An asparagine on a helix of sirohydrochlorin ferrochelatase from Clostridia lay at the centre of the target site, a polar side chain among leucine, methionine and proline neighbours. The starting nanobody covered this helix and paired its CDR3 with an adjacent target strand.

Target sequence: MDGVLILAHGSRRHETDRILRSLTQKVKDKTGEELIYSAYLQFSQQNLEVGVEYLIEKGASKIKVIPMFLFDGIHVTQDIPQELNMIMTKHPGIEIKMGKPLGDDDRIADIIKDRIHSLD

Starting nanobody: QLQLVESGGGLVQPGGSLRLSCEASGFLLSRNIVGWYRQAPGKQRELVAFIILSGGTEYADSVKGRFTISRDNAKNTVYLQMNSLRPEDTAIYYCAASDWIGQVSTFYWGKGTPVTVSS

This is the structural model for those sequences.
Amino acid sequence: MDGVLILAHGSRRHETDRILRSLTQKVKDKTGEELIYSAYLQFSQQNLEVGVEYLIEKGASKIKVIPMFLFDGIHVTQDIPQELNMIMTKHPGIEIKMGKPLGDDDRIADIIKDRIHSLD
Amino acid sequence: QLQLVESGGGLVQPGGSLRLSCEASGFLLSRNIVGWYRQAPGKQRELVAFIILSGGTEYADSVKGRFTISRDNAKNTVYLQMNSLRPEDTAIYYCAASDWIGQVSTFYWGKGTPVTVSS
Repeated sequence: MDGVLILAHGSRRHETDRILRSLTQKVKDKTGEELIYSAYLQFSQQNLEVGVEYLIEKGASKIKVIPMFLFDGIHVTQDIPQELNMIMTKHPGIEIKMGKPLGDDDRIADIIKDRIHSLD
Repeated sequence: QLQLVESGGGLVQPGGSLRLSCEASGFLLSRNIVGWYRQAPGKQRELVAFIILSGGTEYADSVKGRFTISRDNAKNTVYLQMNSLRPEDTAIYYCAASDWIGQVSTFYWGKGTPVTVSS
């Protein structure tokens, strides 16, 4: 069974949780993925390990981790891959793939354009 | 070519000791998390111990104080020293490591070395 984990950077603010849940549901609706969950890299008990273990408990054996970040950085290039390997060491029957960060997608530029115009 | 080869298993009496070796070729064990696992007949494979890049180690509760994982970087080899062996330690022992190839973390297993603890 396949699972998807959307990985956000994190925040101590309650509104971040609402936004991430709403985005996760929108992604579920757009992709038809049966098992999709979200986690935070920082500032939450629902961290990367908890998120991956949740998917494993629900029967996932192949997991796609999607960093909801705009840019590469030490988190994407070192920290997250190292932590995922630690999780795999504890759960050796699991395959993990890691997606690229969001990057410079035209859809992000469109969102920025809308925000600029909203101040007119 | 990435390979892991275990050795050192055998038959031993309860209370005895064995040292397992896991030698790698095609990659450096010093740059990977390396684990020892075991699988008894009819049971799921379980993590026994692991060693991380910095040299930190962790153990399953069932083997703490009896087993020691260590690494010799010059020989590209990881060891499992098993002391005070019990019949319930009887299993096939595997070493394994994961490595990233592109966007996929792939787990590499040795072929296993059998350990039997019996009088």

Numbering is sequential along each chain and follows no antibody scheme. All structures were computational predictions, and all outcomes were calculated from their interfaces rather than measured. Each design was made from, and compared with, the best design so far.

## Design 1

F50→H/S98→D/Q103→L was predicted to bind much more weakly than the start. Binder F50 had rested on target M86, T89 and K90, while binder S98 and Q103 had hydrogen-bonded to target N85 and the M98 backbone, respectively. The variant could not be placed reliably, so its contacts offered no explanation.

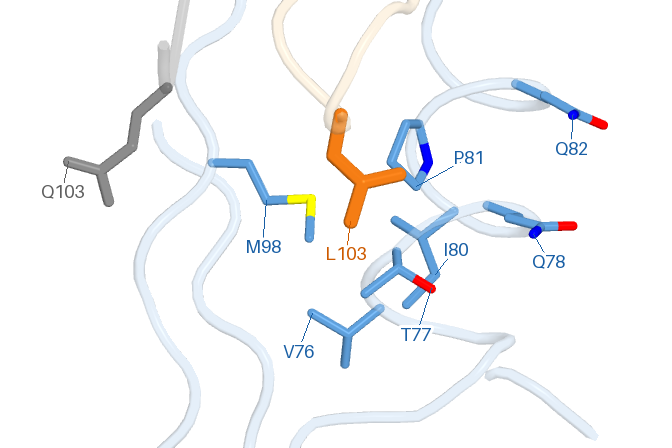
Q103→L is overlaid on the earlier pose near target P81, Q82 and M98, with the old side chain gray, the new one orange and target residues blue. Throughout, dashed lines are the polar contacts of just the one model drawn; the discussion ignores those that don't recur across predictions.

## Design 2

With Q103→D/S105→L/T106→R, the nanobody was predicted to bind more weakly than the start. The pose changed: the backbone bond to target M98 passed from binder position 103 to 105, which lost its pairing with target I96. Binder R106 lay close to target K97, and repulsion between these positive charges may have added to the cost of the shift.

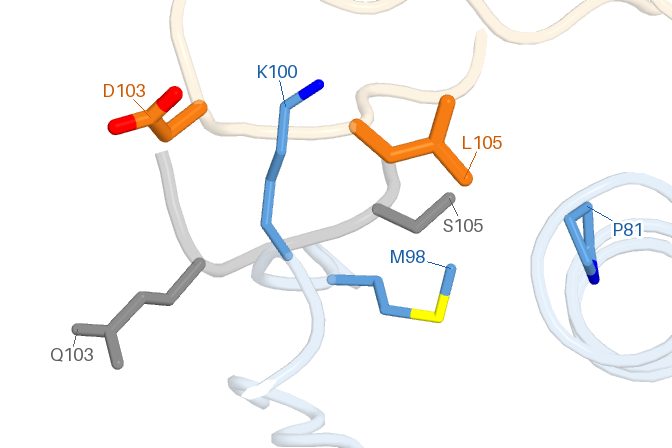
Q103→D/S105→L is shown near target P81, M98 and K100, with the old binder laid onto the new pose.

## Design 3

Much weaker binding than the start was predicted for I33→Y/S98→L/F107→I. Binder I33 in CDR1 had contacted target N85, M86 and T89, and binder F107 in CDR3 had covered target M88, T89 and P92. Enlarging positions 33 and 98 together may have crowded the helix, but no dependable pose was available to confirm this.

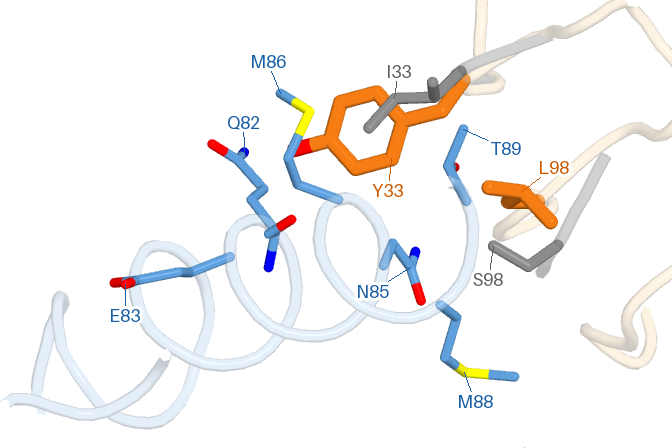
I33→Y/S98→L is overlaid on the earlier pose beside target N85, M86, M88 and T89.

## Design 4

I33→N/F107→W was also predicted to bind far more weakly than the start, and its placement was uncertain. It put a polar amide at a nonpolar contact with the target helix and a larger ring near target P92. Either edit could have been responsible.

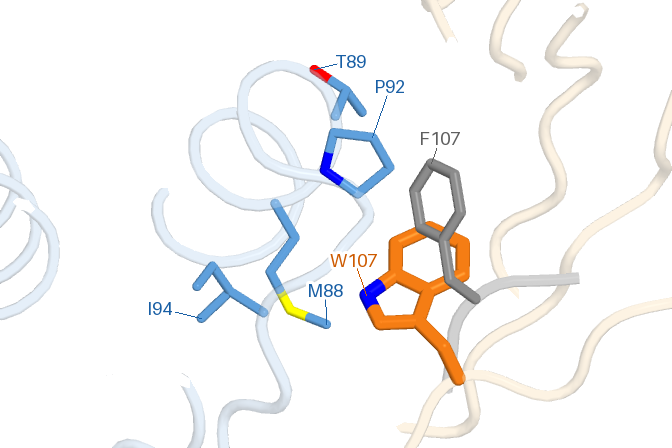
F107→W is shown with target M88, T89, P92 and I94.

## Design 5

For I33→H/S98→L/V104→W, predicted binding was much weaker, leaving the start as the best design so far. The edits removed the hydroxyl that bonded to target N85 and added bulk where binder I33 met the helix and binder V104 met target K97. No reliable pose emerged to distinguish their effects.

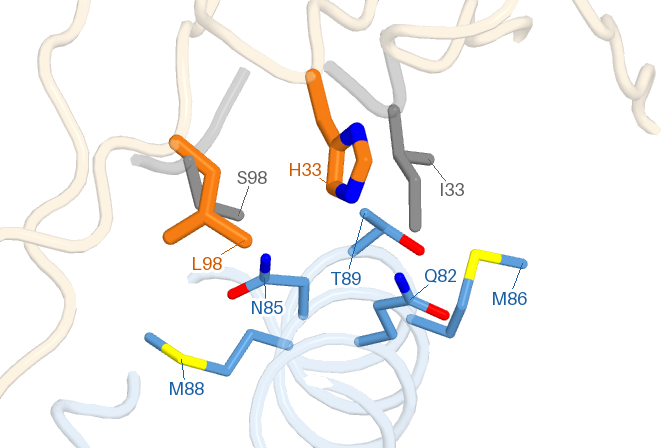
I33→H/S98→L is shown beside target N85, M86, M88 and T89.

## Design 6

Q103→N/S105→L/F107→A was predicted to bind much more tightly and became the best design so far. Binder L105 gave up serine's hydrogen bond to target N85 but kept the backbone pairing with target I96, and its side chain lay against target L84, N85, M88 and I96. Binder N103 retained the backbone pairing with target M98. Binder A107 only grazed target M88, while target N85 lost contact with binder W100 and gained a bond to the backbone of binder S98.

Leucine plausibly suited the largely nonpolar surface between helix and strand. The same edit had accompanied a different pose in design 2, so its value probably depended on its neighbours, perhaps including the room left by A107.

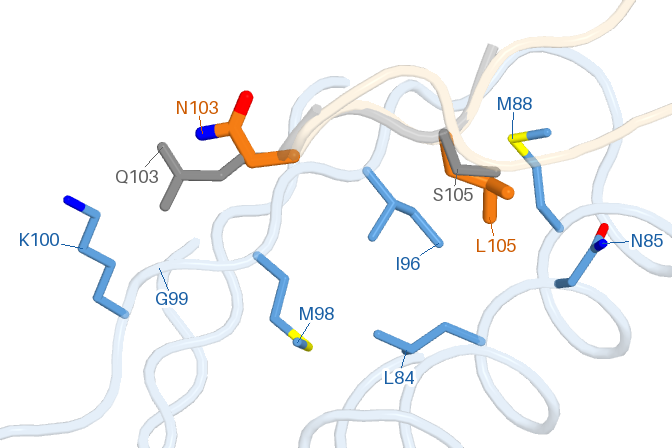
Q103→N/S105→L is shown with target L84, N85, M88, I96 and M98.

## Design 7

Relative to design 6, N103→Y/L105→Y/T106→F was predicted to bind far more weakly. Binder Y103 reached new target residues, including V76 and P101, and hydrogen-bonded to target D72. However, the backbone pairings with target M98 and I96 disappeared, binder Y105 touched only target M88, and binder F106 found no lasting contact. The new contacts apparently could not replace the strand pairing and leucine's fit.

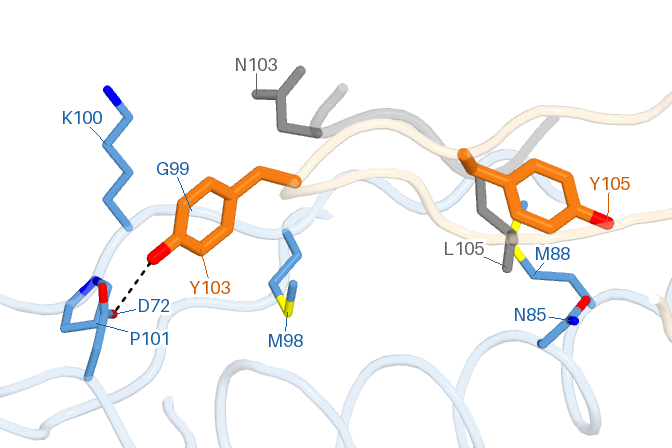
N103→Y/L105→Y is shown with target D72, M88, M98 and P101.

## Design 8

I33→Y/F50→M/L105→I gave much weaker predicted binding than design 6, with no trustworthy pose. Isoleucine branches closer to the backbone than leucine and may have fitted less well between target L84, M88 and I96. The edits at binder positions 33 and 50, both facing the helix, could equally have caused the loss.

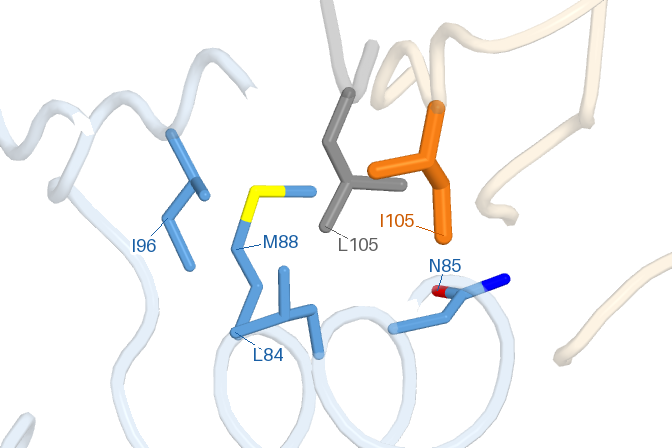
L105→I is overlaid on the earlier pose among target L84, N85, M88 and I96.

## Design 9

The F50→H/S98→V/T106→M design was predicted to bind much more weakly than design 6. Binder V98 exchanged hydrogen bonds to target N85 for packing against target N85, M88 and T89, and binder M106 reached target E95. Binder H50 kept only target M86 from phenylalanine's former contacts, and binder L47 lost target K90. Reduced coverage of the helix end may have contributed.

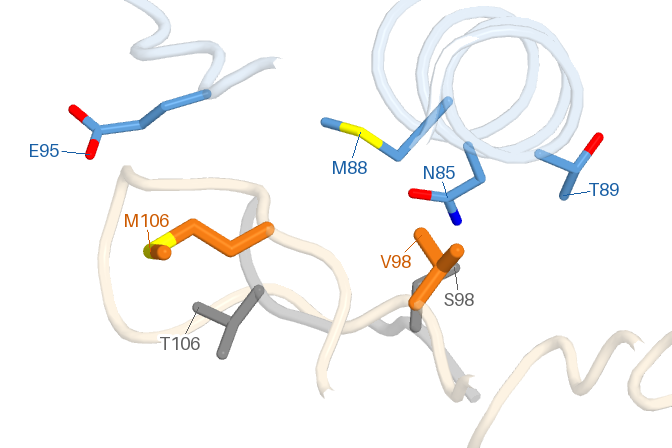
S98→V/T106→M is shown with target N85, M88, T89 and E95.

## Design 10

Predicted binding fell far below that of design 6 with V104→L/L105→F/T106→N. These edits altered the CDR3 stretch running along target I96 and K97. A rigid ring may have been too large for the space binder L105 occupied, although the complex was too uncertain to show this.

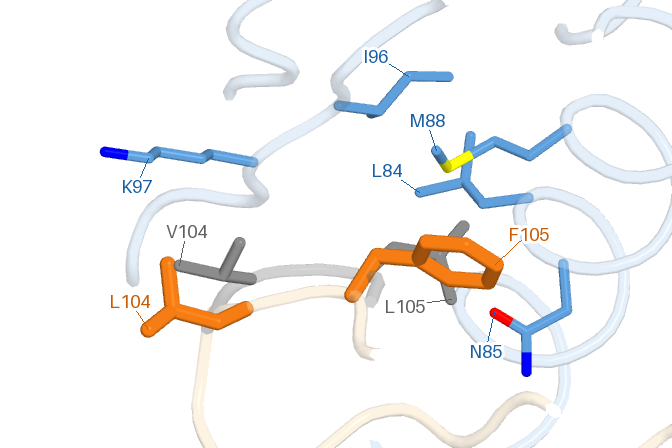
V104→L/L105→F is shown with target L84, M88, I96 and K97.

## Design 11

I33→Y/S98→L/N103→V was predicted to bind far more weakly than design 6. Binder V103 preserved the backbone bond to target M98, and binder L98 lay against target N85, M88 and T89 without serine's hydrogen bonds. Binder Y33 lacked isoleucine's contact with target T89, and binder L47 and F50 both lost target K90. Tyrosine and leucine together may have been too bulky to seat well on the helix.

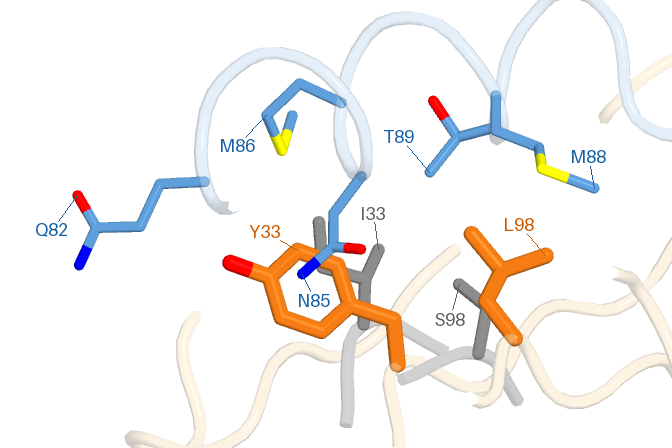
I33→Y/S98→L is shown with target N85, M86, M88 and T89.

## Design 12

The edits I33→V/I52→L/L105→T led to much weaker predicted binding than design 6, and no pose could be assigned with confidence. Binder I52 in CDR2 had only brushed target M86. Shortening binder I33 and replacing binder L105 with a small polar residue probably removed more useful nonpolar surface.

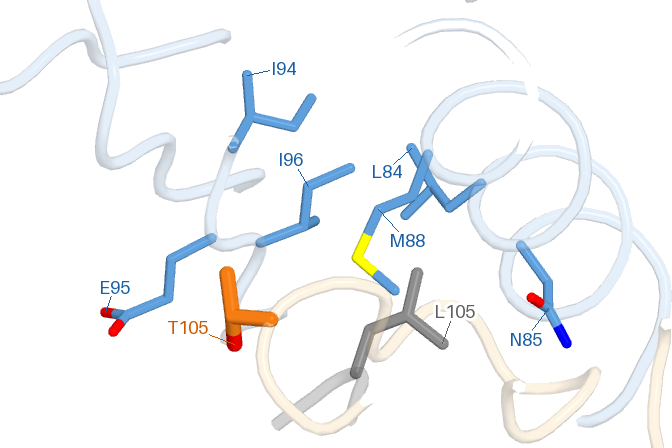
L105→T is overlaid on the earlier pose near target L84, N85, M88 and I96.

## Design 13

With D99→S/W100→I/A107→I, the nanobody was predicted to bind much more weakly than design 6. Binder W100 had covered target P81, L84 and M98 and hydrogen-bonded to the P81 backbone, whereas binder D99 and A107 had made only marginal contact. Isoleucine offers neither the broad ring nor its hydrogen-bond donor, a plausible cause that remained unconfirmed without a reliable pose.

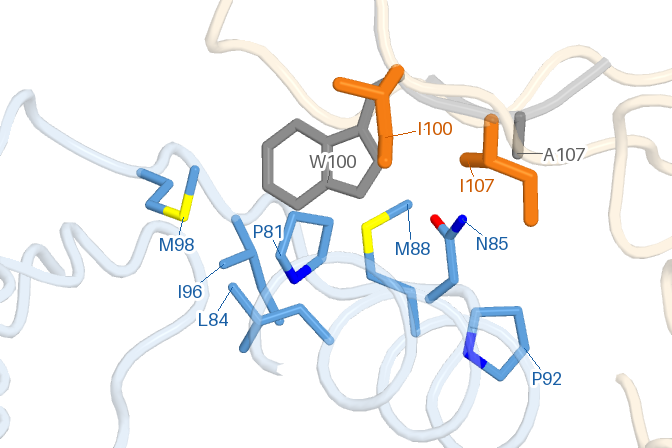
W100→I/A107→I is shown with target P81, L84, M88, P92 and M98.

## Design 14

S98→N/D99→S/L105→W was predicted to bind far more weakly, so design 6 remained the best design so far. Tryptophan may have overfilled the space beside target M88 and I96, while binder N98 lengthened a side chain already touching target N85. The variant's placement was unresolved.

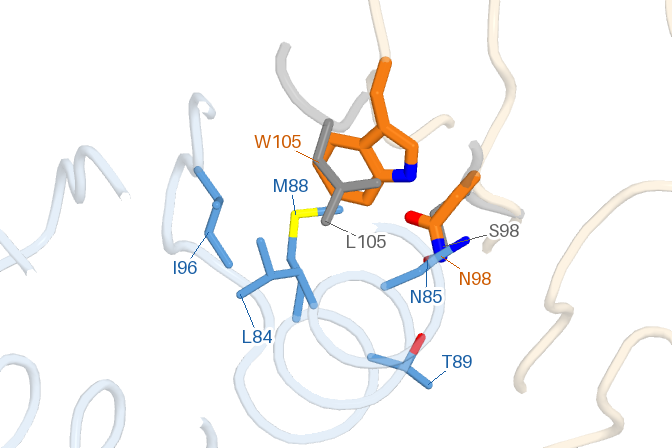
S98→N/L105→W is overlaid on the earlier pose near target L84, N85, M88 and I96.

## Design 15

L53→P/S98→I/T106→R was predicted to bind more tightly than design 6, and all three edits were carried forward. Binder I98 packed against target N85, M88 and T89, binder R106 formed a salt bridge with target E95, and binder position 53 made no stable contact before or after. The hydrogen bond from binder W100 moved from target P81 to N85, and binder L47 and F50 lost target K90.

Designs 9 and 11 had shown similar packing at position 98, so that packing alone did not explain the gain. The salt bridge and the retention of both binder I33 and F50 were plausible differences. Arginine's value seemed to depend on pose, since in design 2 it had lain near target K97.

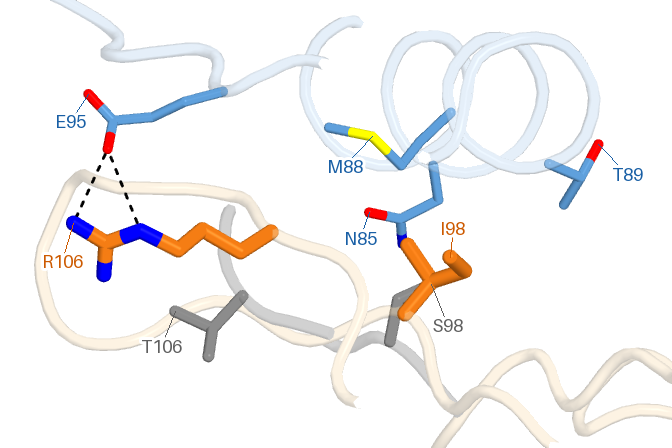
S98→I/T106→R is shown with target N85, M88, T89 and E95.

## Design 16

Tighter binding than design 15 was predicted for L29→V/I98→P, and both edits were kept. Binder P98 stayed against target N85 and M88 but lost T89, while binder A107 settled onto target M88. Binder position 29 in CDR1 had no persistent target contact in either form. The contacts did not clearly explain the gain, though proline may have stiffened the base of CDR3.

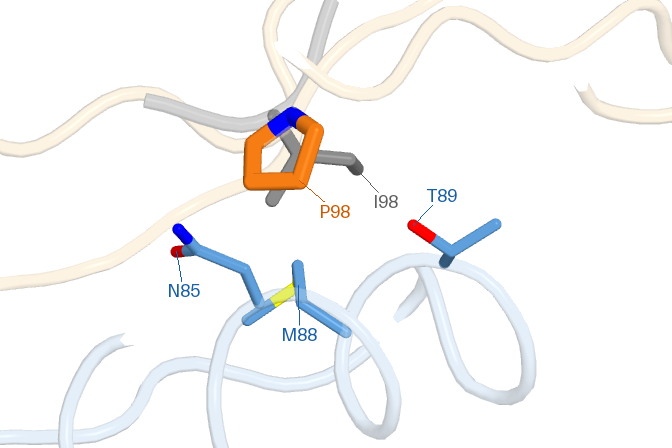
I98→P is shown with target N85, M88 and T89.

## The resulting interface

Design 16 was the best overall and was predicted to bind much more tightly than the start. It carried L29→V/L53→P/S98→P/Q103→N/S105→L/T106→R/F107→A.

Final nanobody: QLQLVESGGGLVQPGGSLRLSCEASGFLVSRNIVGWYRQAPGKQRELVAFIIPSGGTEYADSVKGRFTISRDNAKNTVYLQMNSLRPEDTAIYYCAAPDWIGNVLRAYWGKGTPVTVSS

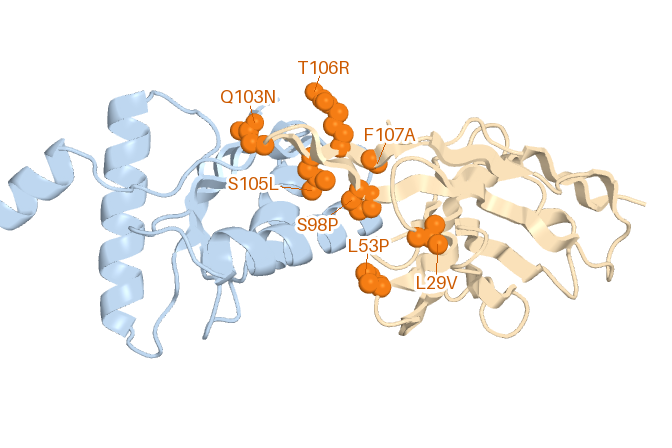
The whole final complex is shown with the target pale blue, the binder pale orange and the side chains that differ from the start as orange spheres.

The predictions favored a binder whose CDR3 backbone paired with target M98 and I96 through positions 103 and 105. On the binder, the preferred combination was leucine at 105 between the target's helix and strand, a compact asparagine at 103, arginine at 106 within reach of target E95, and a small alanine at 107. Binder I33, F50 and P98 supplied nonpolar cover for the helix, and binder W100 combined broad packing with a hydrogen bond to target N85. Framework Y37 and W109, never edited, contacted target P92.

Because edits always came in groups, these preferences describe combinations. The predictions disfavored those that replaced binder I33, F50 or W100, exchanged L105 for an aromatic or β-branched residue, or disrupted the backbone pairing with the target strand.